# Side-chain substitutions in a minibinder against a bacterial cupin

The target was a bacterial cupin.

Target sequence: MSEKKYQQFIMNDFNTEKDDIGTLMFRLDDEKVSGIPFFTDCAWVWPKPGEIVMEAEAHTHDFDEIVTVFGSNPDDPQDLGAEVEFWLDDEQYILTKSTIIWVPKGLKHCPIIFRNVQRPIFHYIVGDAARYNA

Starting binder sequence: GQITYITPQRRGDSVIVGLRVEIEDDDGNITEHDYSMRVRVDADADEDSDEEIDRVAEAIRRLVPDLDEDELRDRLRAWRDEGGGQKQTPTPRN

All structures and outcomes below were computed predictions, and none was measured in the laboratory.

## Tyr35Arg/Arg38Lys/Arg93Phe

The binder carrying Tyr35Arg/Arg38Lys/Arg93Phe ranked about level with the starting design, which remained the reference. Arg35 added a salt bridge to the target's Glu51, against which tyrosine had only packed, and Lys38 preserved the bridge to target Glu55. Phe93 removed a positive charge from beside target Arg27 but found no stable partner. The binder also shifted position, obscuring the individual effects.

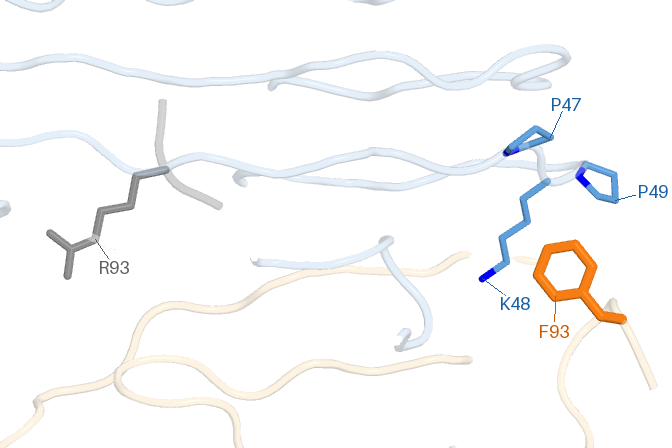
Arg93Phe near target Pro47, Lys48 and Pro49, with the old binder laid onto the new pose and, as in all close-ups, the old side chain gray, the new one orange and target residues blue. Throughout, dashed lines are the polar contacts of just the one model drawn; the text follows the consensus of the predictions, so the two can differ.

## Gln9Tyr/Ile16Asp/Asp34Lys

Gln9Tyr/Ile16Asp/Asp34Lys was expected to reduce affinity. Ile16, in the binder's second strand, had rested against the target's Asp19, Asp20 and Ile21, whereas aspartate only grazed Ile21. Placing a carboxylate beside this acidic loop was a plausible cause, though it was not isolated. Position 9 stayed peripheral, and Lys34 kept the backbone hydrogen bond to target Glu51.

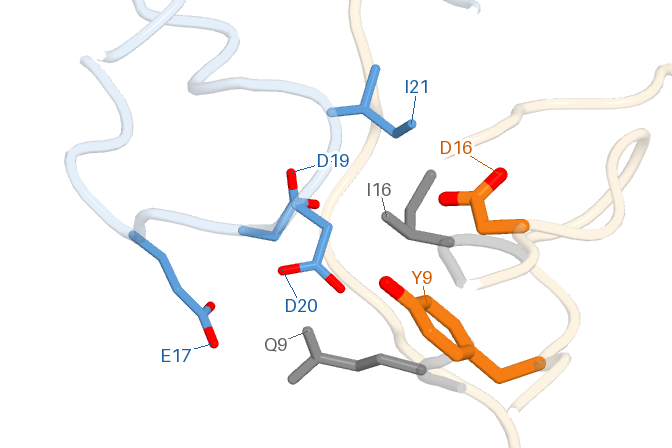
Ile16Asp and Gln9Tyr with target Glu17, Asp19, Asp20 and Ile21.

## Val17Phe/Ser36Pro/Lys87His

With Val17Phe/Ser36Pro/Lys87His, the design ranked far worse, and no reliable binding arrangement emerged. Ser36, in the binder's third strand, had paired its backbone with the target's Glu51 and Val53. Proline lacks the amide hydrogen that such pairing uses, making it a likely culprit. Binder Val17 and Lys87 had made little or no target contact, but their replacements could also have contributed.

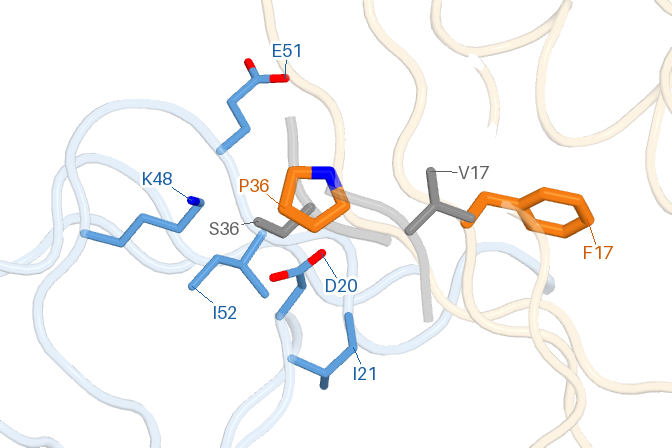
Ser36Pro and Val17Phe with target Asp20, Ile21, Lys48, Glu51 and Ile52.

## Val17Arg

Val17Arg alone was far inferior by the score and likewise left the complex uncertain. Valine had scarcely reached the target's Asp20, so lost contacts did not explain the result. It may have supported the binder's own fold, a role poorly suited to a long, charged side chain.

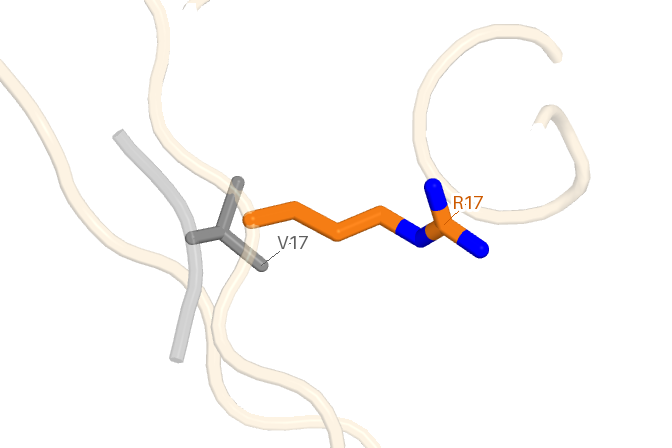
Val17Arg, with no target residue close enough to be drawn.

## Tyr35Lys/Arg38Lys/Arg55Lys

Tyr35Lys/Arg38Lys/Arg55Lys left predicted affinity essentially unchanged and was not retained. Lys35 exchanged packing against the target's Glu51 for a salt bridge, while Lys38 maintained the backbone pairing with target Val53 and the bridge to Glu55. In the binder's helix, Lys55 lost a marginal contact with target Glu57, and Arg62 lost its bridge to the same residue.

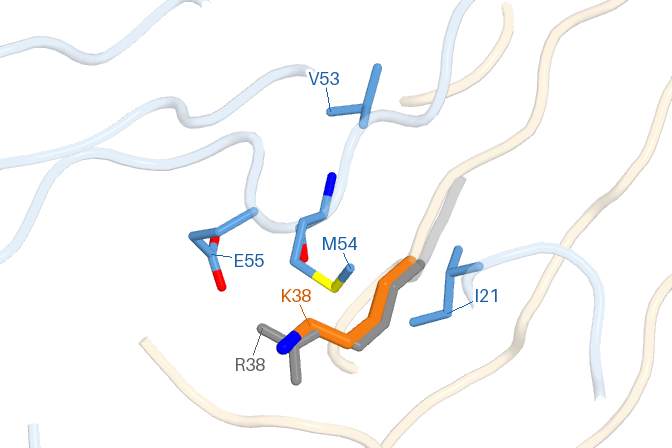
Arg38Lys with target Ile21, Val53, Met54 and Glu55.

## Gln9Gly

Gln9Gly made no appreciable difference to the ranking, and the reference stood. The glutamine, in the binder's first strand, had only brushed the target's Glu17 and Asp19. Although a few neighboring contacts loosened, this side chain appeared dispensable.

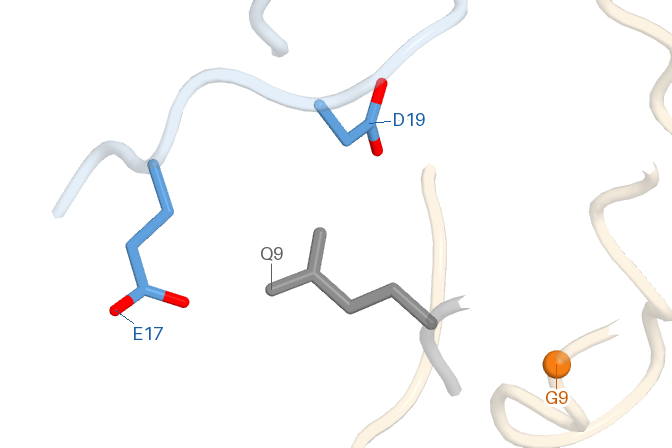
Gln9Gly with target Glu17 and Asp19.

## Asn94Thr

Asn94Thr was expected to enhance affinity and became the reference. At the end of the binder's C-terminal tail, asparagine had made only glancing contact with the target's Tyr132. Threonine settled against target Val67, Cys110, Ile112 and His123 and hydrogen-bonded to His123, with further bonds through backbone atoms to His59 and Tyr132. Its combination of methyl and hydroxyl groups probably suited this partly hydrophobic pocket and anchored the tail.

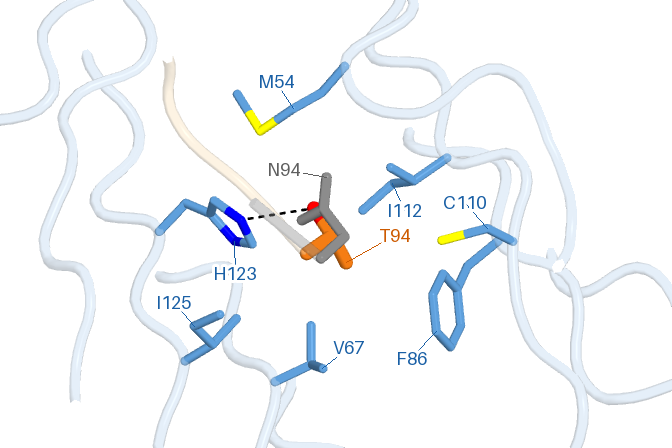
Asn94Thr with target residues including Val67, Cys110, Ile112 and His123.

## Met37Ile

Met37Ile ranked better and was carried forward alongside Thr94. Both side chains packed against the target's Val53, so the local contacts offered little explanation. Isoleucine favors an extended backbone and may have steadied the third strand. Elsewhere, binder Arg38 gained a backbone hydrogen bond to target Ala56, and binder Thr91 traded a bond to target Arg27 for one to Asp19.

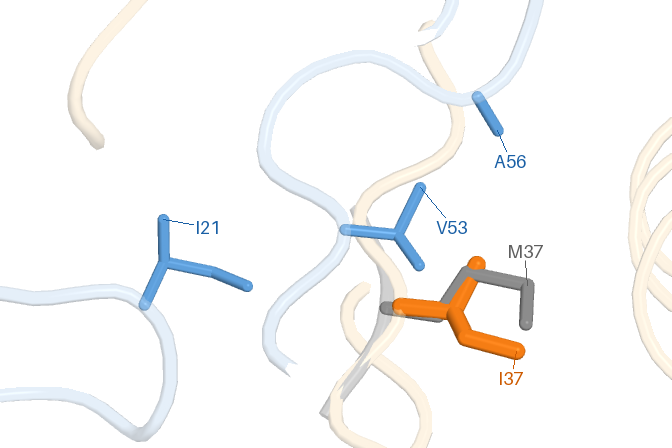
Met37Ile with target Ile21, Val53 and Ala56.

## Gly18Ala/Asp34Phe/Leu63Tyr

Superior by the score, Gly18Ala/Asp34Phe/Leu63Tyr became the reference. Ala18 packed against the target's Asp20, which glycine had hardly reached. Tyr63, on the helix, retained leucine's contacts with target Val53, Ala56 and Pro111, extended to Ile113 and hydrogen-bonded to the Ala56 backbone. Phe34 kept the backbone bond to target Glu51 while removing a nearby negative charge. Each was a plausible contributor, but none was tested alone.

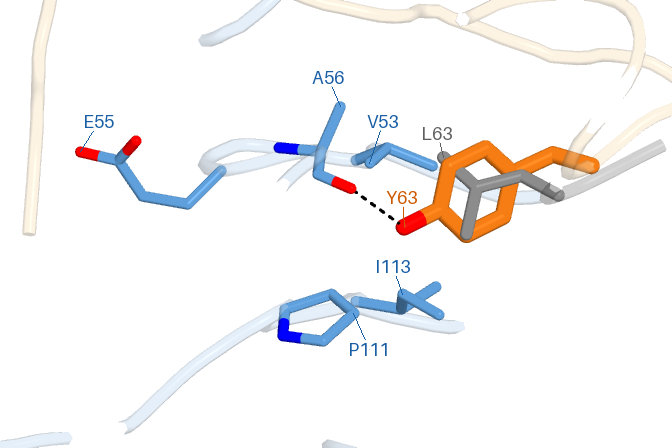
Leu63Tyr with target Val53, Glu55, Ala56, Pro111 and Ile113.

## Tyr35Ile/Arg40Tyr/Arg93Lys

Tyr35Ile/Arg40Tyr/Arg93Lys ranked worse than the new reference. Ile35 still packed against the target's Glu51 and also reached Val53. Tyr40, however, replaced a salt bridge to target Glu55 with a neutral hydrogen bond and lost contact with Tyr132. Lys93 stayed near target Asp41 without reproducing arginine's bridge to it. The loss of these charge pairs may have outweighed the added packing.

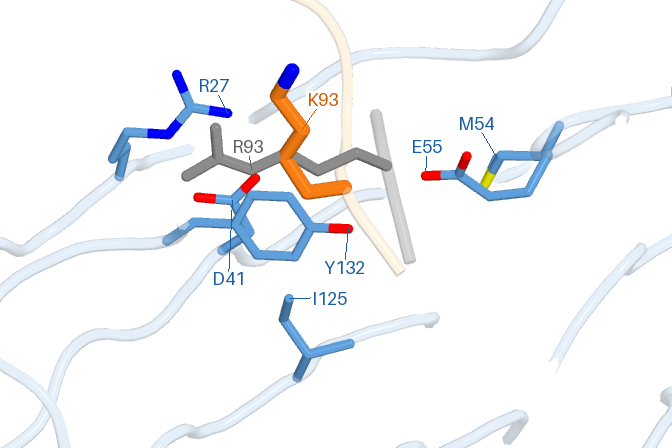
Arg93Lys with target residues including Arg27, Asp41 and Tyr132.

## Gln9Asn/Ala18Glu/Ile37Leu

A large reduction in affinity was predicted for Gln9Asn/Ala18Glu/Ile37Leu. Glu18 formed a salt bridge with the target's Lys48 but put a negative charge beside Asp20, where alanine had packed without repulsion. Leu37 still touched target Val53, and Asn9 remained peripheral. Charge repulsion was the most evident liability, although losing isoleucine's strand preference could also have mattered.

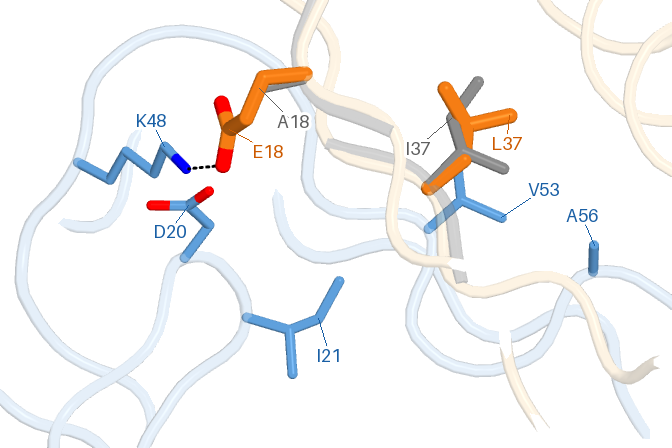
Ala18Glu and Ile37Leu with target Asp20, Ile21, Lys48, Val53 and Ala56.

## Arg40Lys/Arg62Phe/Thr94Arg

Arg40Lys/Arg62Phe/Thr94Arg proved far inferior by the score. Arg94 held none of threonine's pocket contacts, other tail contacts disappeared, and the binder moved on the target. Arginine was probably too large for the pocket, but there were further losses: Phe62 gave up the target's Ala56 and Glu57, and Lys40 kept Glu55 but released Tyr132.

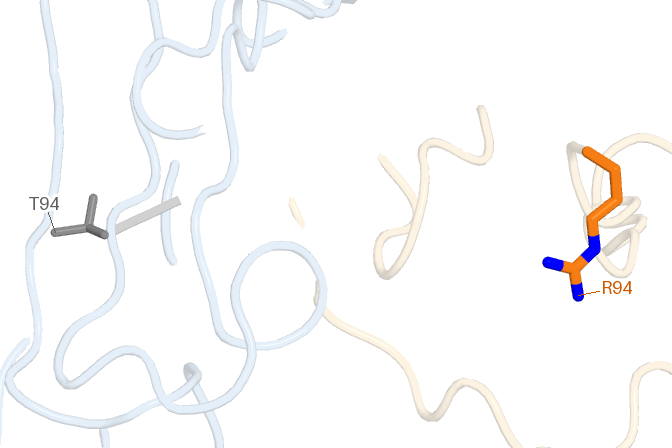
Thr94Arg, with the old binder laid onto the new pose and no target residue close enough to be drawn.

## Ile16Ser

On its own, Ile16Ser was expected to reduce affinity. Serine lost the packing against the target's Asp19 and barely reached Ile21, and binder Pro92 also lost contact with target Ile21 and Gly22. Together with the earlier aspartate variant, this suggested that position 16 needed nonpolar bulk, since even an uncharged polar replacement fell short.

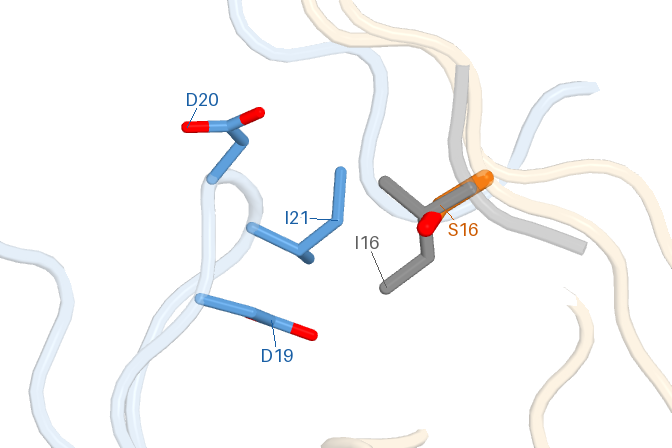
Ile16Ser with target Asp19, Asp20 and Ile21.

## Arg62Gly

The Arg62Gly design ranked worse. It lost the salt bridge to the target's Glu57 and the hydrogen bond to the Ala56 backbone, while binder Thr94 disengaged from target Glu55. Because that bridge had earlier vanished without an overall penalty, the other losses, or glycine's tendency to destabilize helices, may have shared responsibility.

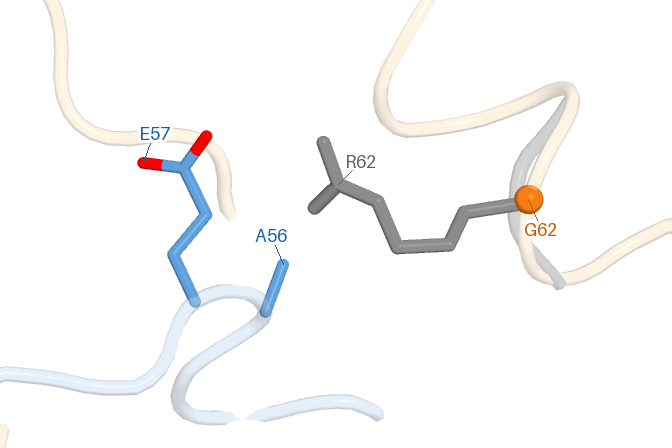
Arg62Gly with target Ala56 and Glu57.

## Phe34His/Tyr35Arg/Arg93Lys

Phe34His/Tyr35Arg/Arg93Lys ranked far below the reference. His34 preserved the backbone bond to the target's Glu51, and Arg35 added a salt bridge there. Lys93, however, lost arginine's contacts with target Arg27, Asp41, His123 and Tyr132, and binder residues 90 to 92 also lost contacts. A loosened tail was a likely cause, but Lys93 had stayed engaged in an earlier design and could not be blamed alone.

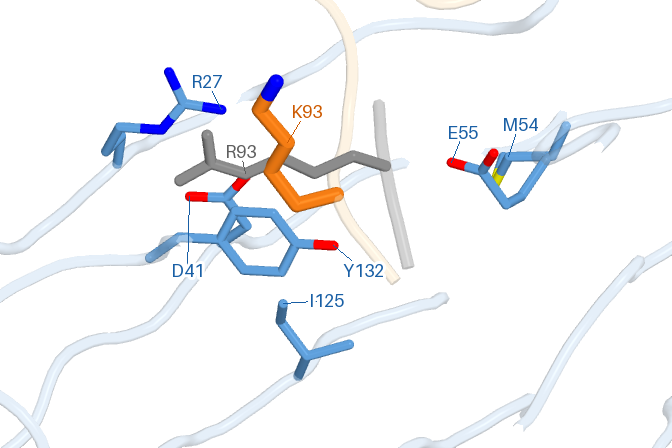
Arg93Lys with target residues including Arg27, Asp41 and Tyr132.

## Tyr35Thr

Tyr35Thr was expected to reduce affinity sharply, and no dependable complex was predicted. The loss of tyrosine's packing against the target's Glu51 seemed insufficient to explain so large an effect. Lysine and arginine had been accommodated here in some combinations, so a longer side chain may have helped support the strand.

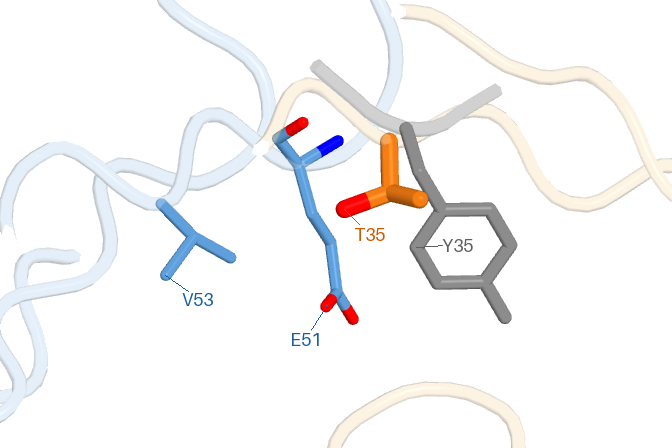
Tyr35Thr, laid onto the earlier design's pose, with target Glu51 and Val53.

## Arg11Asn

Arg11Asn was comparable by the score and was not adopted. Asparagine gave up salt bridges to the target's Glu17 and Asp19, keeping only a faint contact with Asp19. These charge pairs apparently contributed little, perhaps because water competed for them.

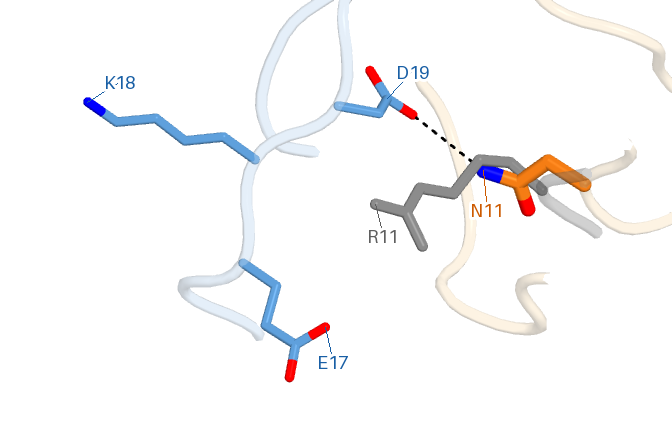
Arg11Asn with target Glu17, Lys18 and Asp19.

## Pro92Phe

For Pro92Phe, the predicted affinity fell. Phenylalanine kept most of proline's packing, including the target's Ile21, Ala43 and Met54, and exchanged Leu24 for His123. Next door, binder Arg93 lost its packing against target Asp41 and its backbone bond to His123. Proline's compact, rigid ring probably positioned the tail more favorably.

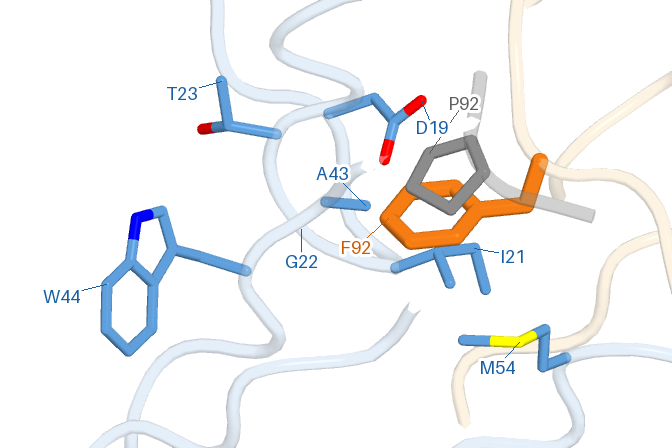
Pro92Phe with target residues including Ile21, Gly22, Thr23, Ala43 and Met54.

## The resulting design

The best design combined Gly18Ala/Asp34Phe/Met37Ile/Leu63Tyr/Asn94Thr. It ranked far better than the starting binder, and its interface was predicted with confidence.

Final binder sequence: GQITYITPQRRGDSVIVALRVEIEDDDGNITEHFYSIRVRVDADADEDSDEEIDRVAEAIRRYVPDLDEDELRDRLRAWRDEGGGQKQTPTPRT

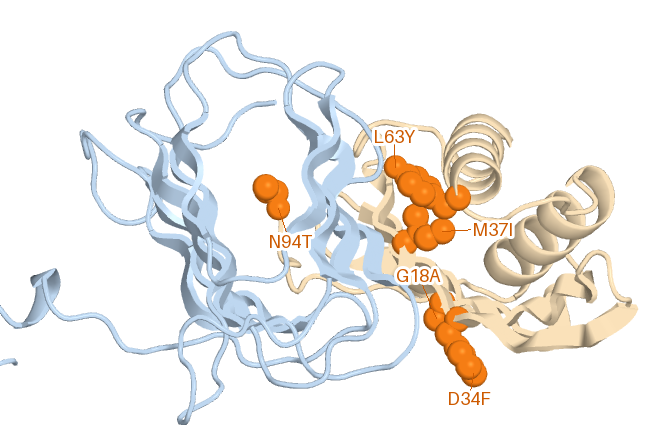
The whole final complex, with the target pale blue, the binder pale orange and the side chains that differ from the start shown as orange spheres.

## What the target wanted from a binder

The predictions favored a binder strand, residues 34 to 38, paired through its backbone with the target's Glu51 and Val53. The preferred strand carried tyrosine at 35, serine at 36 and isoleucine at 37, with positive side chains at 38 and 40 facing target Glu55. They also favored an anchored tail, with compact Pro92, Arg93 beside target Asp41, and small, partly polar Thr94 in the pocket lined by target Val67, Cys110, Ile112 and His123.

Around these anchors, the target's Asp19 to Ile21 loop was best met by nonpolar Ile16 and small Ala18. The binder's helix offered Arg62 to target Ala56 and Glu57, and Tyr63 to the hydrophobic patch around Val53 and Ile113, although Tyr63, Ala18 and Phe34 were supported only as a group. Binder positions 9 and 11 appeared permissive.

The predictions disfavored Val17Arg, Tyr35Thr, Ile16Ser, Arg62Gly and Pro92Phe individually. Combined substitutions also cautioned against acidic residues facing the target's Asp19 and Asp20, proline in the pairing strand, lysine at 93 and a large charged residue at 94. An added salt bridge was no guarantee of a better design.